# Reading the interface between a minibinder and a HIT domain protein

The target is a eukaryotic HIT domain-containing protein. Its site combines helical surfaces with neighboring loops and strands, and the binder is a helical protein of 94 residues. Nothing here comes from measurement: all structures and effects are predicted.

Target sequence: MRSGLLVCKNQASSRLNIINLHFSSSSSGSSMASDSPTIFDKIINKEIPSKVVYEDDKVLAFRDINPAAPTHILVIPKVKDGLTGLSQAEERHTEILGHLLYAAKLVAKQEGLEGFRIVINDGPIAGQTVYHIHVHVLGGRELKWPPG

Starting binder: QEESEEESESEKEKKKREKQLDSMLEYFEELMENEEEESPPNQSELKYLLEYLMQFMKENGIPPEEMEELLEILFNEGAEEFKKALLKAMNELQ

Computed backbone of the complex, before any changes:
């Protein structure tokens, strides 16, 4: 039953309203290790279009579809290897995690950011929406403290 | 001997765009099936996928109010009816 959602009148509210009508009860869940395909696999394989800004043999960096800052880029591993989120990392993942941070630094420099913030959201309470680990690179404006 | 026709660059781009739409819709159907299994990650990812579908519609000239109508078709009638309606709207906008 999807009653209880309010219809908003502006353009952005209309898109959110449709989404809320169909996902009004999504709230809590657990991030579990999984190798099931995600939308990021489709983006890596170029099946879903994205604005790629950096790519090597291990990682892909592309602009977030709904940016939270003037620069908002996601850096992801091309091979998930069970990394649905940071909490699923094991010692064997230290090399790819390090490479993700290094690529994020390269991307920040390419974007000409004088300062930037790196965020990894883990779990739904922290705002994780795709369960394929991704590093947010945020910049292009003053960033507030505390985050959140 | 078989004769092959080379596609123009414009036709290759149109074909690539439609293939990308098909990929998004196929993935939508997968996520909807898994939603019946009450998997919260599927719901959040479905919301994220819808942002890509909305961007696709925006880039093809679909106004916001028509996007809402098309997304209602997607959820109520499924991916095939959505694609049919979207392609019709795109052709009418030229």
């Amino acid at each position: 039953m999807r009653s209880g959602l309010l219809v908003c009148k502006n353009q952005a509210s209309s898109r959110l309203n449709i989404i809320n009508l169909h996902f009004s009860s999504s709230s809590s869940g657990s991030s579990m290790a999984s190798d099931s395909p995600t939308i990021f696999d489709k983006i890596i394989n170029k099946e879903i279009p994205s604005k790629v800004v950096y790519e090597d043999d291990k990682v892909l960096a592309f602009r977030d579809i709904n940016p939270a800052a003037p620069t908002h880029i996601l850096v992801i591993p091309k091979v998930k290897d069970g990394l649905t989120g940071l909490s699923q990392a094991e010692e064997r993942h230290t090399e790819i995690l390090g490479h993700l941070l290094y690529a994020a630094k390269l991307v920040a420099k390419q974007e000409g950011l004088e300062g930037f913030r790196i965020v990894i959201n883990d779990g739904p309470i922290a705002g994780q929406t795709v369960y394929h680990i991704h590093v947010h690179v945020l910049g292009g404006r003053e960033l507030k403290w505390p985050p959140g | 001997q078989e004769e092959s026709e080379e596609e123009s660059e414009s036709e290759k781009e149109k074909k690539k765009r439609e293939k990308q739409l098909d990929s998004m819709l196929e993935y939508f159907e997968e996520l909807m099936e898994n939603e019946e299994e009450e998997s919260p990650p599927n719901q959040s990812e479905l919301k994220y996928l819808l942002e890509y579908l909305m961007q696709f519609m925006k880039e093809n000239g679909i106004p916001p109010e028509e996007m809402e109508e098309l997304l209602e078709i997607l959820f109520n009638e499924g991916a095939e009816e959505f694609k049919k309606a979207l392609l019709k709207a795109m052709n009418e906008l030229q």

Initially, the binder's first helix lies along target P37–P49, its second touches target I19, F23, I39, I65 and V130, and its third meets target I18 and H22. Each trial alters the parent sequence, meaning the best design so far, and is compared with it. Residues belong to the binder unless marked as the target's.

## Trial 1

What does S23→K/P40→Q/L49→W/E68→V do to the starting binder?

It is predicted to impair binding. V68 reaches target A12 and R15, and W49 still touches target I39, but the binder shifts. Y27 and E45 lose hydrogen bonds to the backbone of target P37 and I39, respectively, which may outweigh the new contacts.

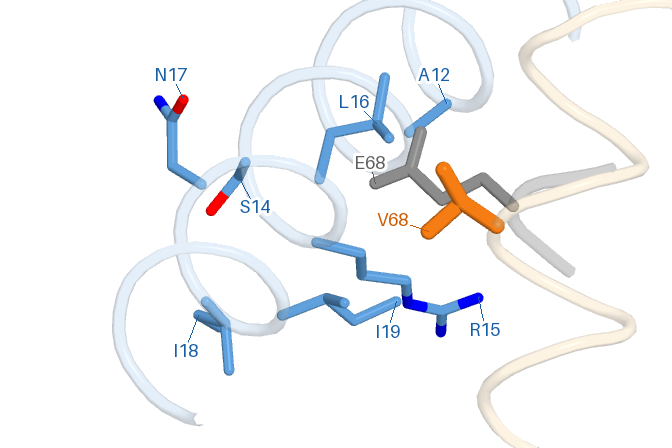
E68→V near target A12, R15 and I18, with the old side chain gray, the new one orange and target residues blue. The close-ups each come from a single predicted structure, whose polar contacts are dashed; a bond that most other predictions lack is treated as absent in the text.

## Trial 2

How does S23→P/Y27→E/E45→D/F75→L fare?

Computed binding goes down sharply, and no reliable complex emerges. Y27 and E45 both gripped target T38 and I39, while F75 touched target H22. Smaller replacements may fall short, and proline could disrupt the first helix.

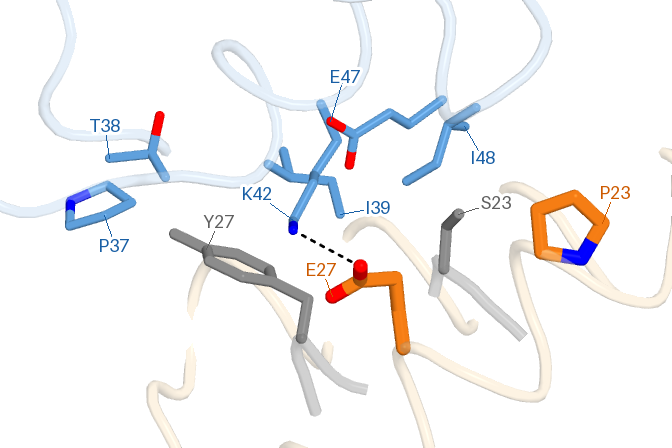
Y27→E and S23→P near target T38, I39, K42 and E47.

## Trial 3

What follows from Q20→Y/S23→V/S44→I/Y48→P?

The combination is expected to hurt. Y20 and V23 broaden their contacts, but I44 lacks serine's hydrogen bond to target T129, and P48 gives up target I39, F40 and I65. Proline may distort the second helix; Y27 and E45 also lose their bonds to target I39.

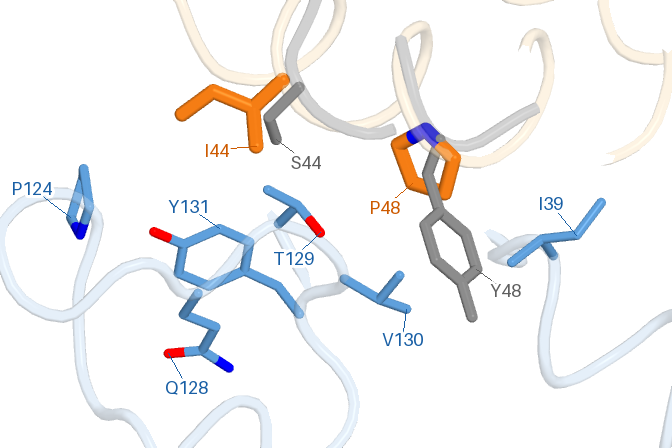
Y48→P and S44→I near target I39, T129 and V130, with the old binder laid onto the new pose.

## Trial 4

What is the effect of E45→S/L46→F/E68→K?

Predicted binding is badly impaired, with no dependable placement. Serine is probably too short to bridge target I39 and V130 as E45 did, though the larger F46 might also crowd target F23.

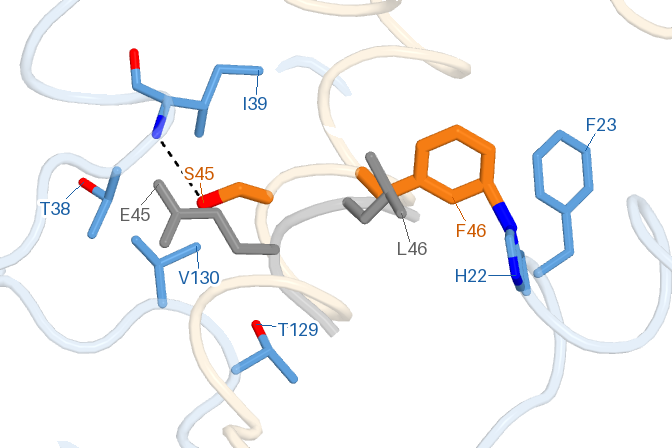
E45→S and L46→F near target F23, T38, I39 and V130.

## Trial 5

What happens with E35→I/P40→N/Q43→K/M54→D?

Computed binding goes up, and this becomes the parent sequence. M54 only grazed target R15, whereas the negative D54 forms a salt bridge with it. I35 and N40 make no lasting contact, and K43 loosens its hold on target F23. The charge pair is a plausible, unisolated cause, and the gain comes despite lost backbone bonds to target P37 and T129.

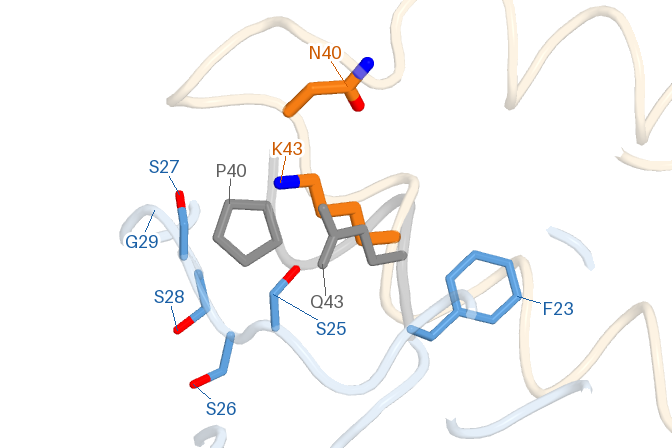
Q43→K and P40→N near target F23, S26 and G29.

## Trial 6

How does E2→S/K16→E/Q20→T affect the new parent sequence?

It is expected to hurt. Positions 2 and 16 stay off the target, and T20 keeps glutamine's contact with target P49. E72 leaves target I18 while E30 pairs with target K42, so the contacts offer no clear explanation.

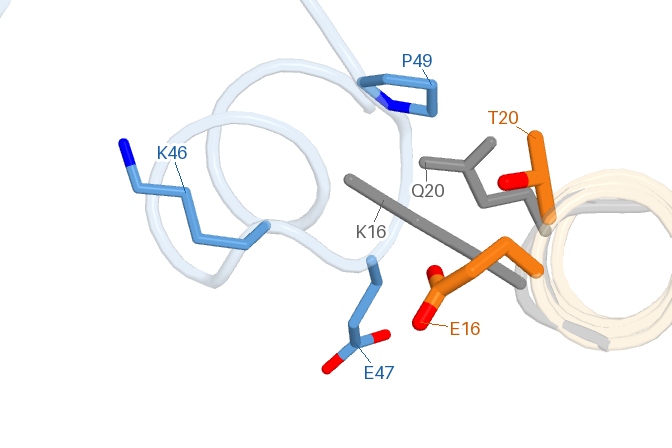
Q20→T and K16→E near target K46, E47 and P49.

## Trial 7

Where does M24→F/E45→S/K47→Y lead?

Computed binding drops steeply, and the binder sits differently. F24 loses methionine's contact with target I48, and S45 loses glutamate's with target T38. Y47 finds target L16 and T129, apparently without compensating.

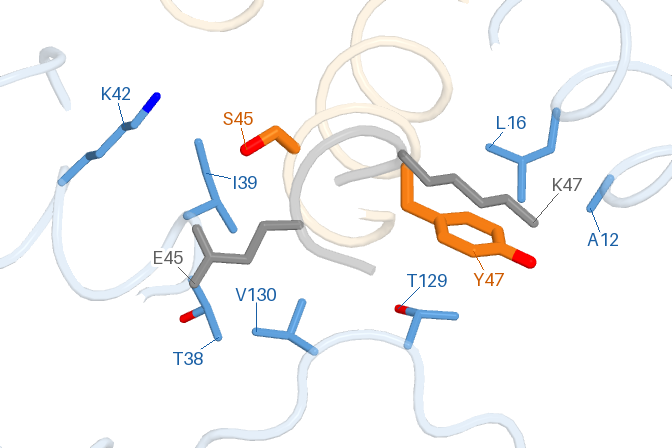
E45→S and K47→Y near target L16, T38, I39 and T129.

## Trial 8

What comes of Q20→I/S23→A/E72→D/A85→L?

The set is predicted to impair binding. I20 and A23 still meet target P49 and E47, and L85 stays outside the interface. The shorter D72 only brushes target I18, a small change that leaves the decline largely unexplained.

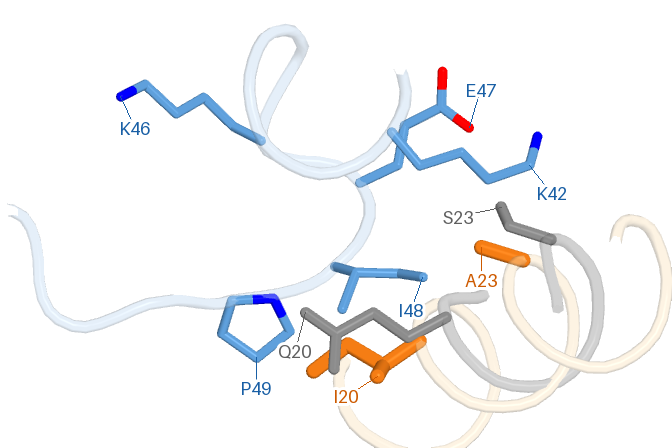
Q20→I and S23→A near target E47 and P49.

## Trial 9

What does M24→H/Y48→W/L50→R/Q55→Y do?

It is expected to hurt severely, leaving the binder's position uncertain. L50 lay against target I19, where a charged arginine probably fits poorly. Tryptophan may also overfill the space Y48 occupied among target I39, F40, I65 and V130.

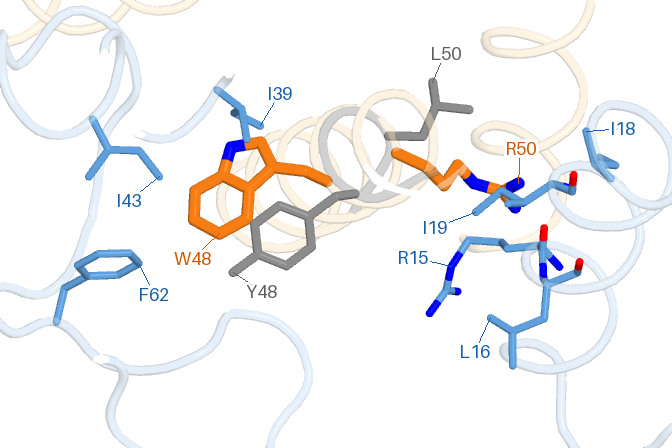
Y48→W and L50→R near target I19 and I39, with the variant laid onto the earlier design's pose.

## Trial 10

How does the binder respond to L49→R/E51→R/E72→D?

Computed binding falls a long way, and no convincing complex forms. L49 touched target I39 and E51 touched target I65. Placing positive charges against these hydrocarbon side chains is a likely cost.

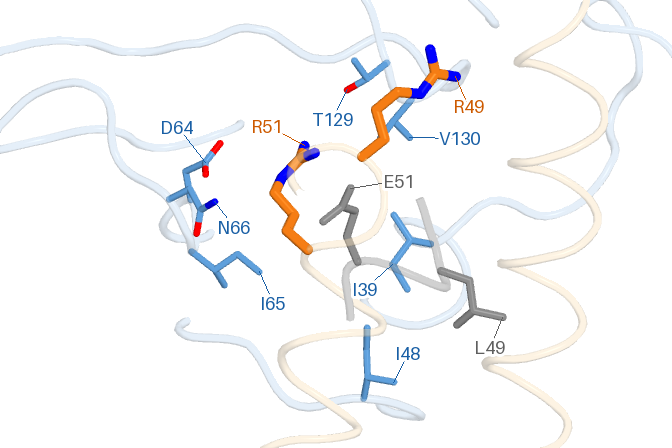
E51→R and L49→R near target I39, I65 and N66.

## Trial 11

What results from S44→H/Y48→D/Q55→M/P64→D?

Predicted binding is essentially unchanged, so the parent sequence stays. D48 sheds most of tyrosine's hydrophobic contacts, and H44 loses the bond to target T129. The shifted binder may compensate through a Q20 hydrogen bond to the backbone of target K46 and an E59 salt bridge with target K51. Y48 thus appears replaceable in some settings.

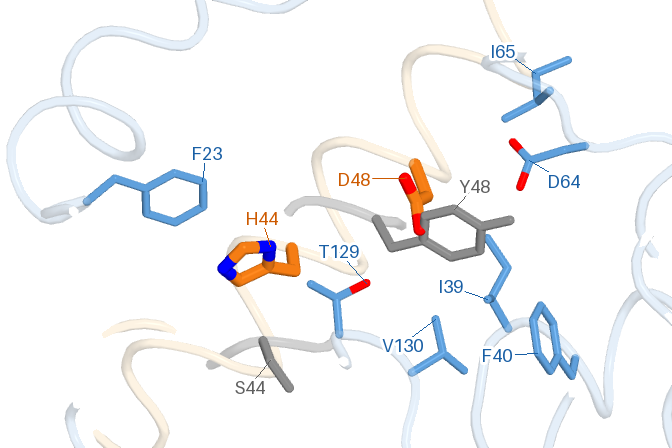
Y48→D and S44→H near target I39, F40, T129 and V130.

## Trial 12

What about E45→G/Y52→N/E68→Y?

A large drop in binding is predicted, with no trustworthy arrangement. Y52 covered target I39, I43, I48 and I65, a nonpolar patch that asparagine can hardly fill. Glycine also removes the side chain that met target T38 and may destabilize the second helix.

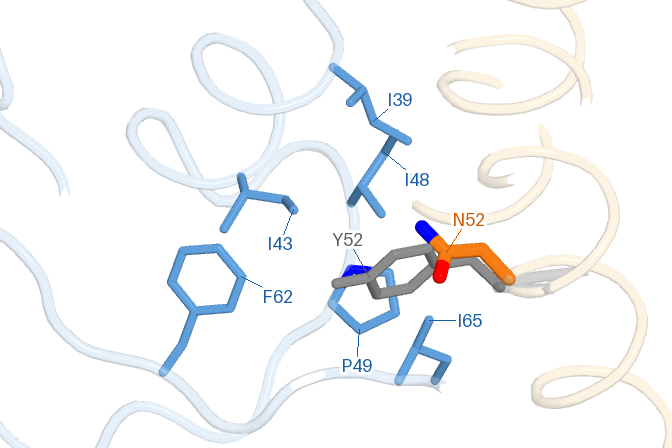
Y52→N near target I39, I43, I48 and I65, with the variant laid onto the earlier design's pose.

## Trial 13

How does E36→R/P64→E/E72→D turn out?

It is predicted to improve binding and becomes the parent sequence. Where proline skimmed target R15, E64 rests against target S14, R15 and I18, plausibly suiting the positive arginine. D72 trades target I18 for a hydrogen bond to target H22, and R36 makes no lasting contact. As the binder resettles, E51 bonds to target N66 and N42 takes over the target T129 bond from S44. E72→D also appeared in trials 8 and 10, so it is no guarantee of a gain.

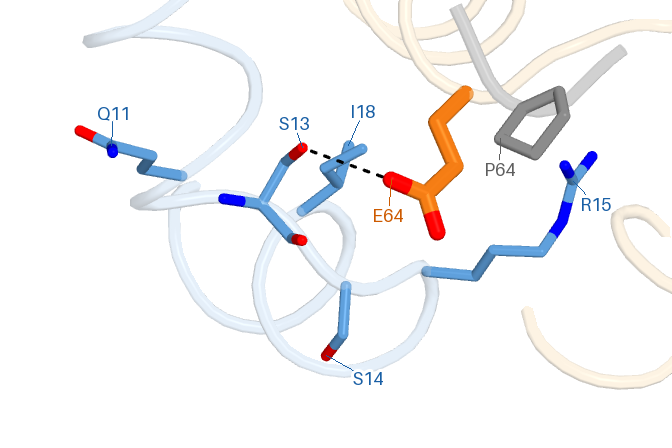
P64→E near target S14, R15 and I18.

## Trial 14

What does M24→L/S44→T/Y48→R/Q55→E do to this parent sequence?

Computed binding goes down substantially. L24, T44 and E55 keep their partners, while R48 exchanges target I39, F40 and I65 for a salt bridge with target D64. Since D48 was tolerated, losing the ring is an incomplete explanation; E45 also leaves target I39, and L50 leaves target F23.

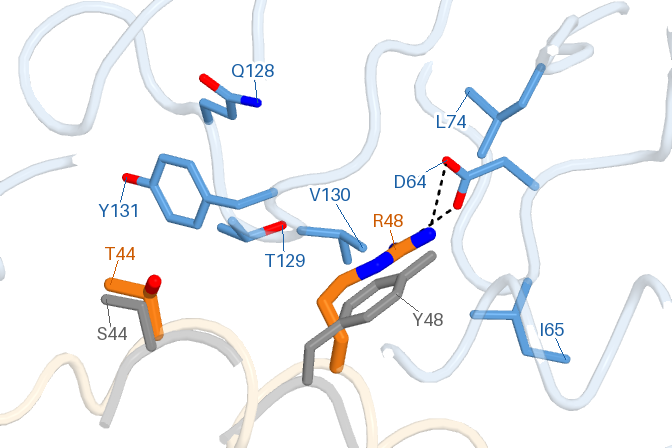
Y48→R and S44→T near target D64, I65, T129 and V130.

## Trial 15

What follows from Q20→L/S23→F/K43→R/F75→N?

These substitutions are expected to hurt considerably. F75 lay against target H22 and F23, whereas N75 touches target I19 instead. L46 and K47 also leave target F23, suggesting that this aromatic patch needs cover which L20's added contact with target I48 cannot replace.

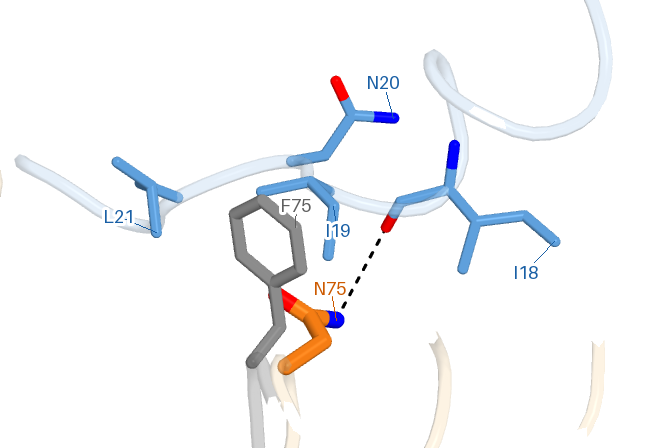
F75→N near target I18, I19 and N20, with the old binder laid onto the new pose.

## Trial 16

How does M24→L/Y27→L/N40→E/I62→V fare?

Binding is predicted to be greatly impaired. L27 still touches target I39 and K42 but has no hydroxyl to bond to the backbone of target P37 and I39. V62 loses the main-chain bond to target R15. New polar contacts from S23 and E26 apparently fall short of offsetting these losses.

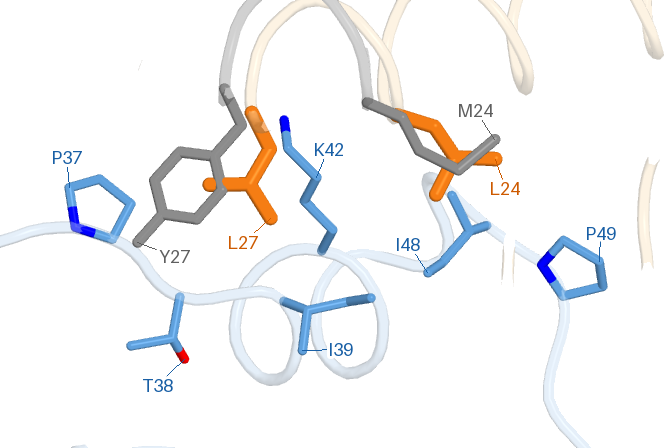
Y27→L and M24→L near target P37, I39, K42 and I48.

## Trial 17

What is the effect of N40→E/S44→A/M67→R?

Computed binding declines steeply. A44 stays against target T129, but R67 abandons methionine's contacts with target R15, I18 and I19. A positive side chain probably suits neither the arginine nor the isoleucines. N42 and K47 also lose their hydrogen bonds.

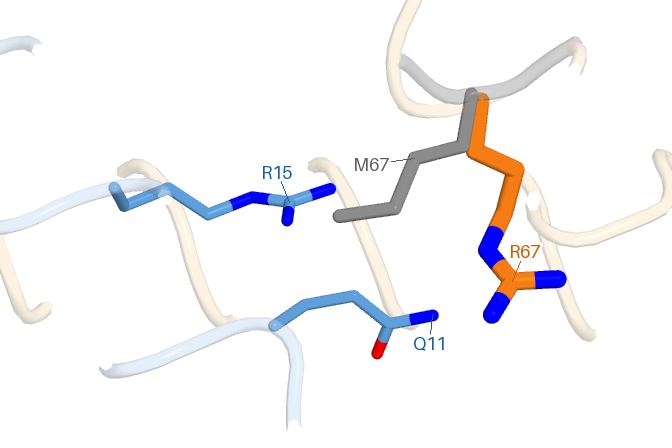
M67→R near target Q11 and R15, with the old binder laid onto the new pose.

## Trial 18

What happens with S23→A/K47→R/E66→D?

The set is expected to hurt a great deal. R47 keeps target I19 but loses lysine's contact with target F23 and hydrogen bond to target N20. A23 retains target E47, and D66 stays clear of the interface. Arginine's broader tip may fit poorly despite its matching charge.

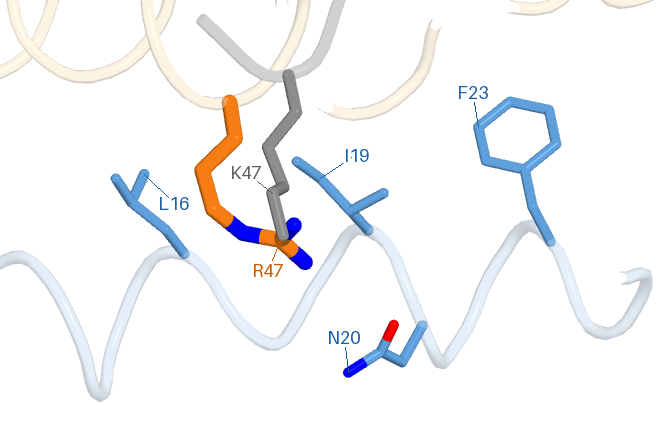
K47→R near target I19, N20 and F23.

## The resulting design

The best design comes from trial 13 and carries E35→I/E36→R/P40→N/Q43→K/M54→D/P64→E/E72→D. Its predicted binding is far better than the starting binder's, and its interface is modelled with confidence.

Its sequence: QEESEEESESEKEKKKREKQLDSMLEYFEELMENIREESNPNKSELKYLLEYLDQFMKENGIPEEEMEELLDILFNEGAEEFKKALLKAMNELQ

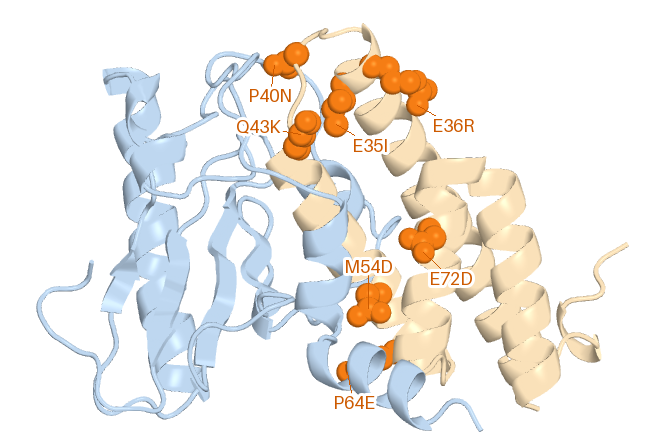
The final complex, with the target pale blue, the binder pale orange and side chains that differ from the start as orange spheres.

## What this target wants

No substitution was tested alone, so these preferences are inferences. The predictions favor nonpolar cover for target I39, I48 and I65 from M24, L49 and Y52, with Y48 contributing but sometimes replaceable. Y27 and E45 supply hydrogen bonds to the backbone of target I39, and every set that shortened either fared much worse in the predictions.

Around target I18, I19, H22 and F23, the predictions favor hydrophobic L46, L50 and M67 and aromatic F75. They also favor acidic D54 and E64 beside target R15, with K47, E51 and D72 hydrogen bonding to target N20, N66 and H22, respectively.

They weigh against arginine at positions 47–51 or 67, proline within the contacting helices, and small polar replacements for Y52 or F75.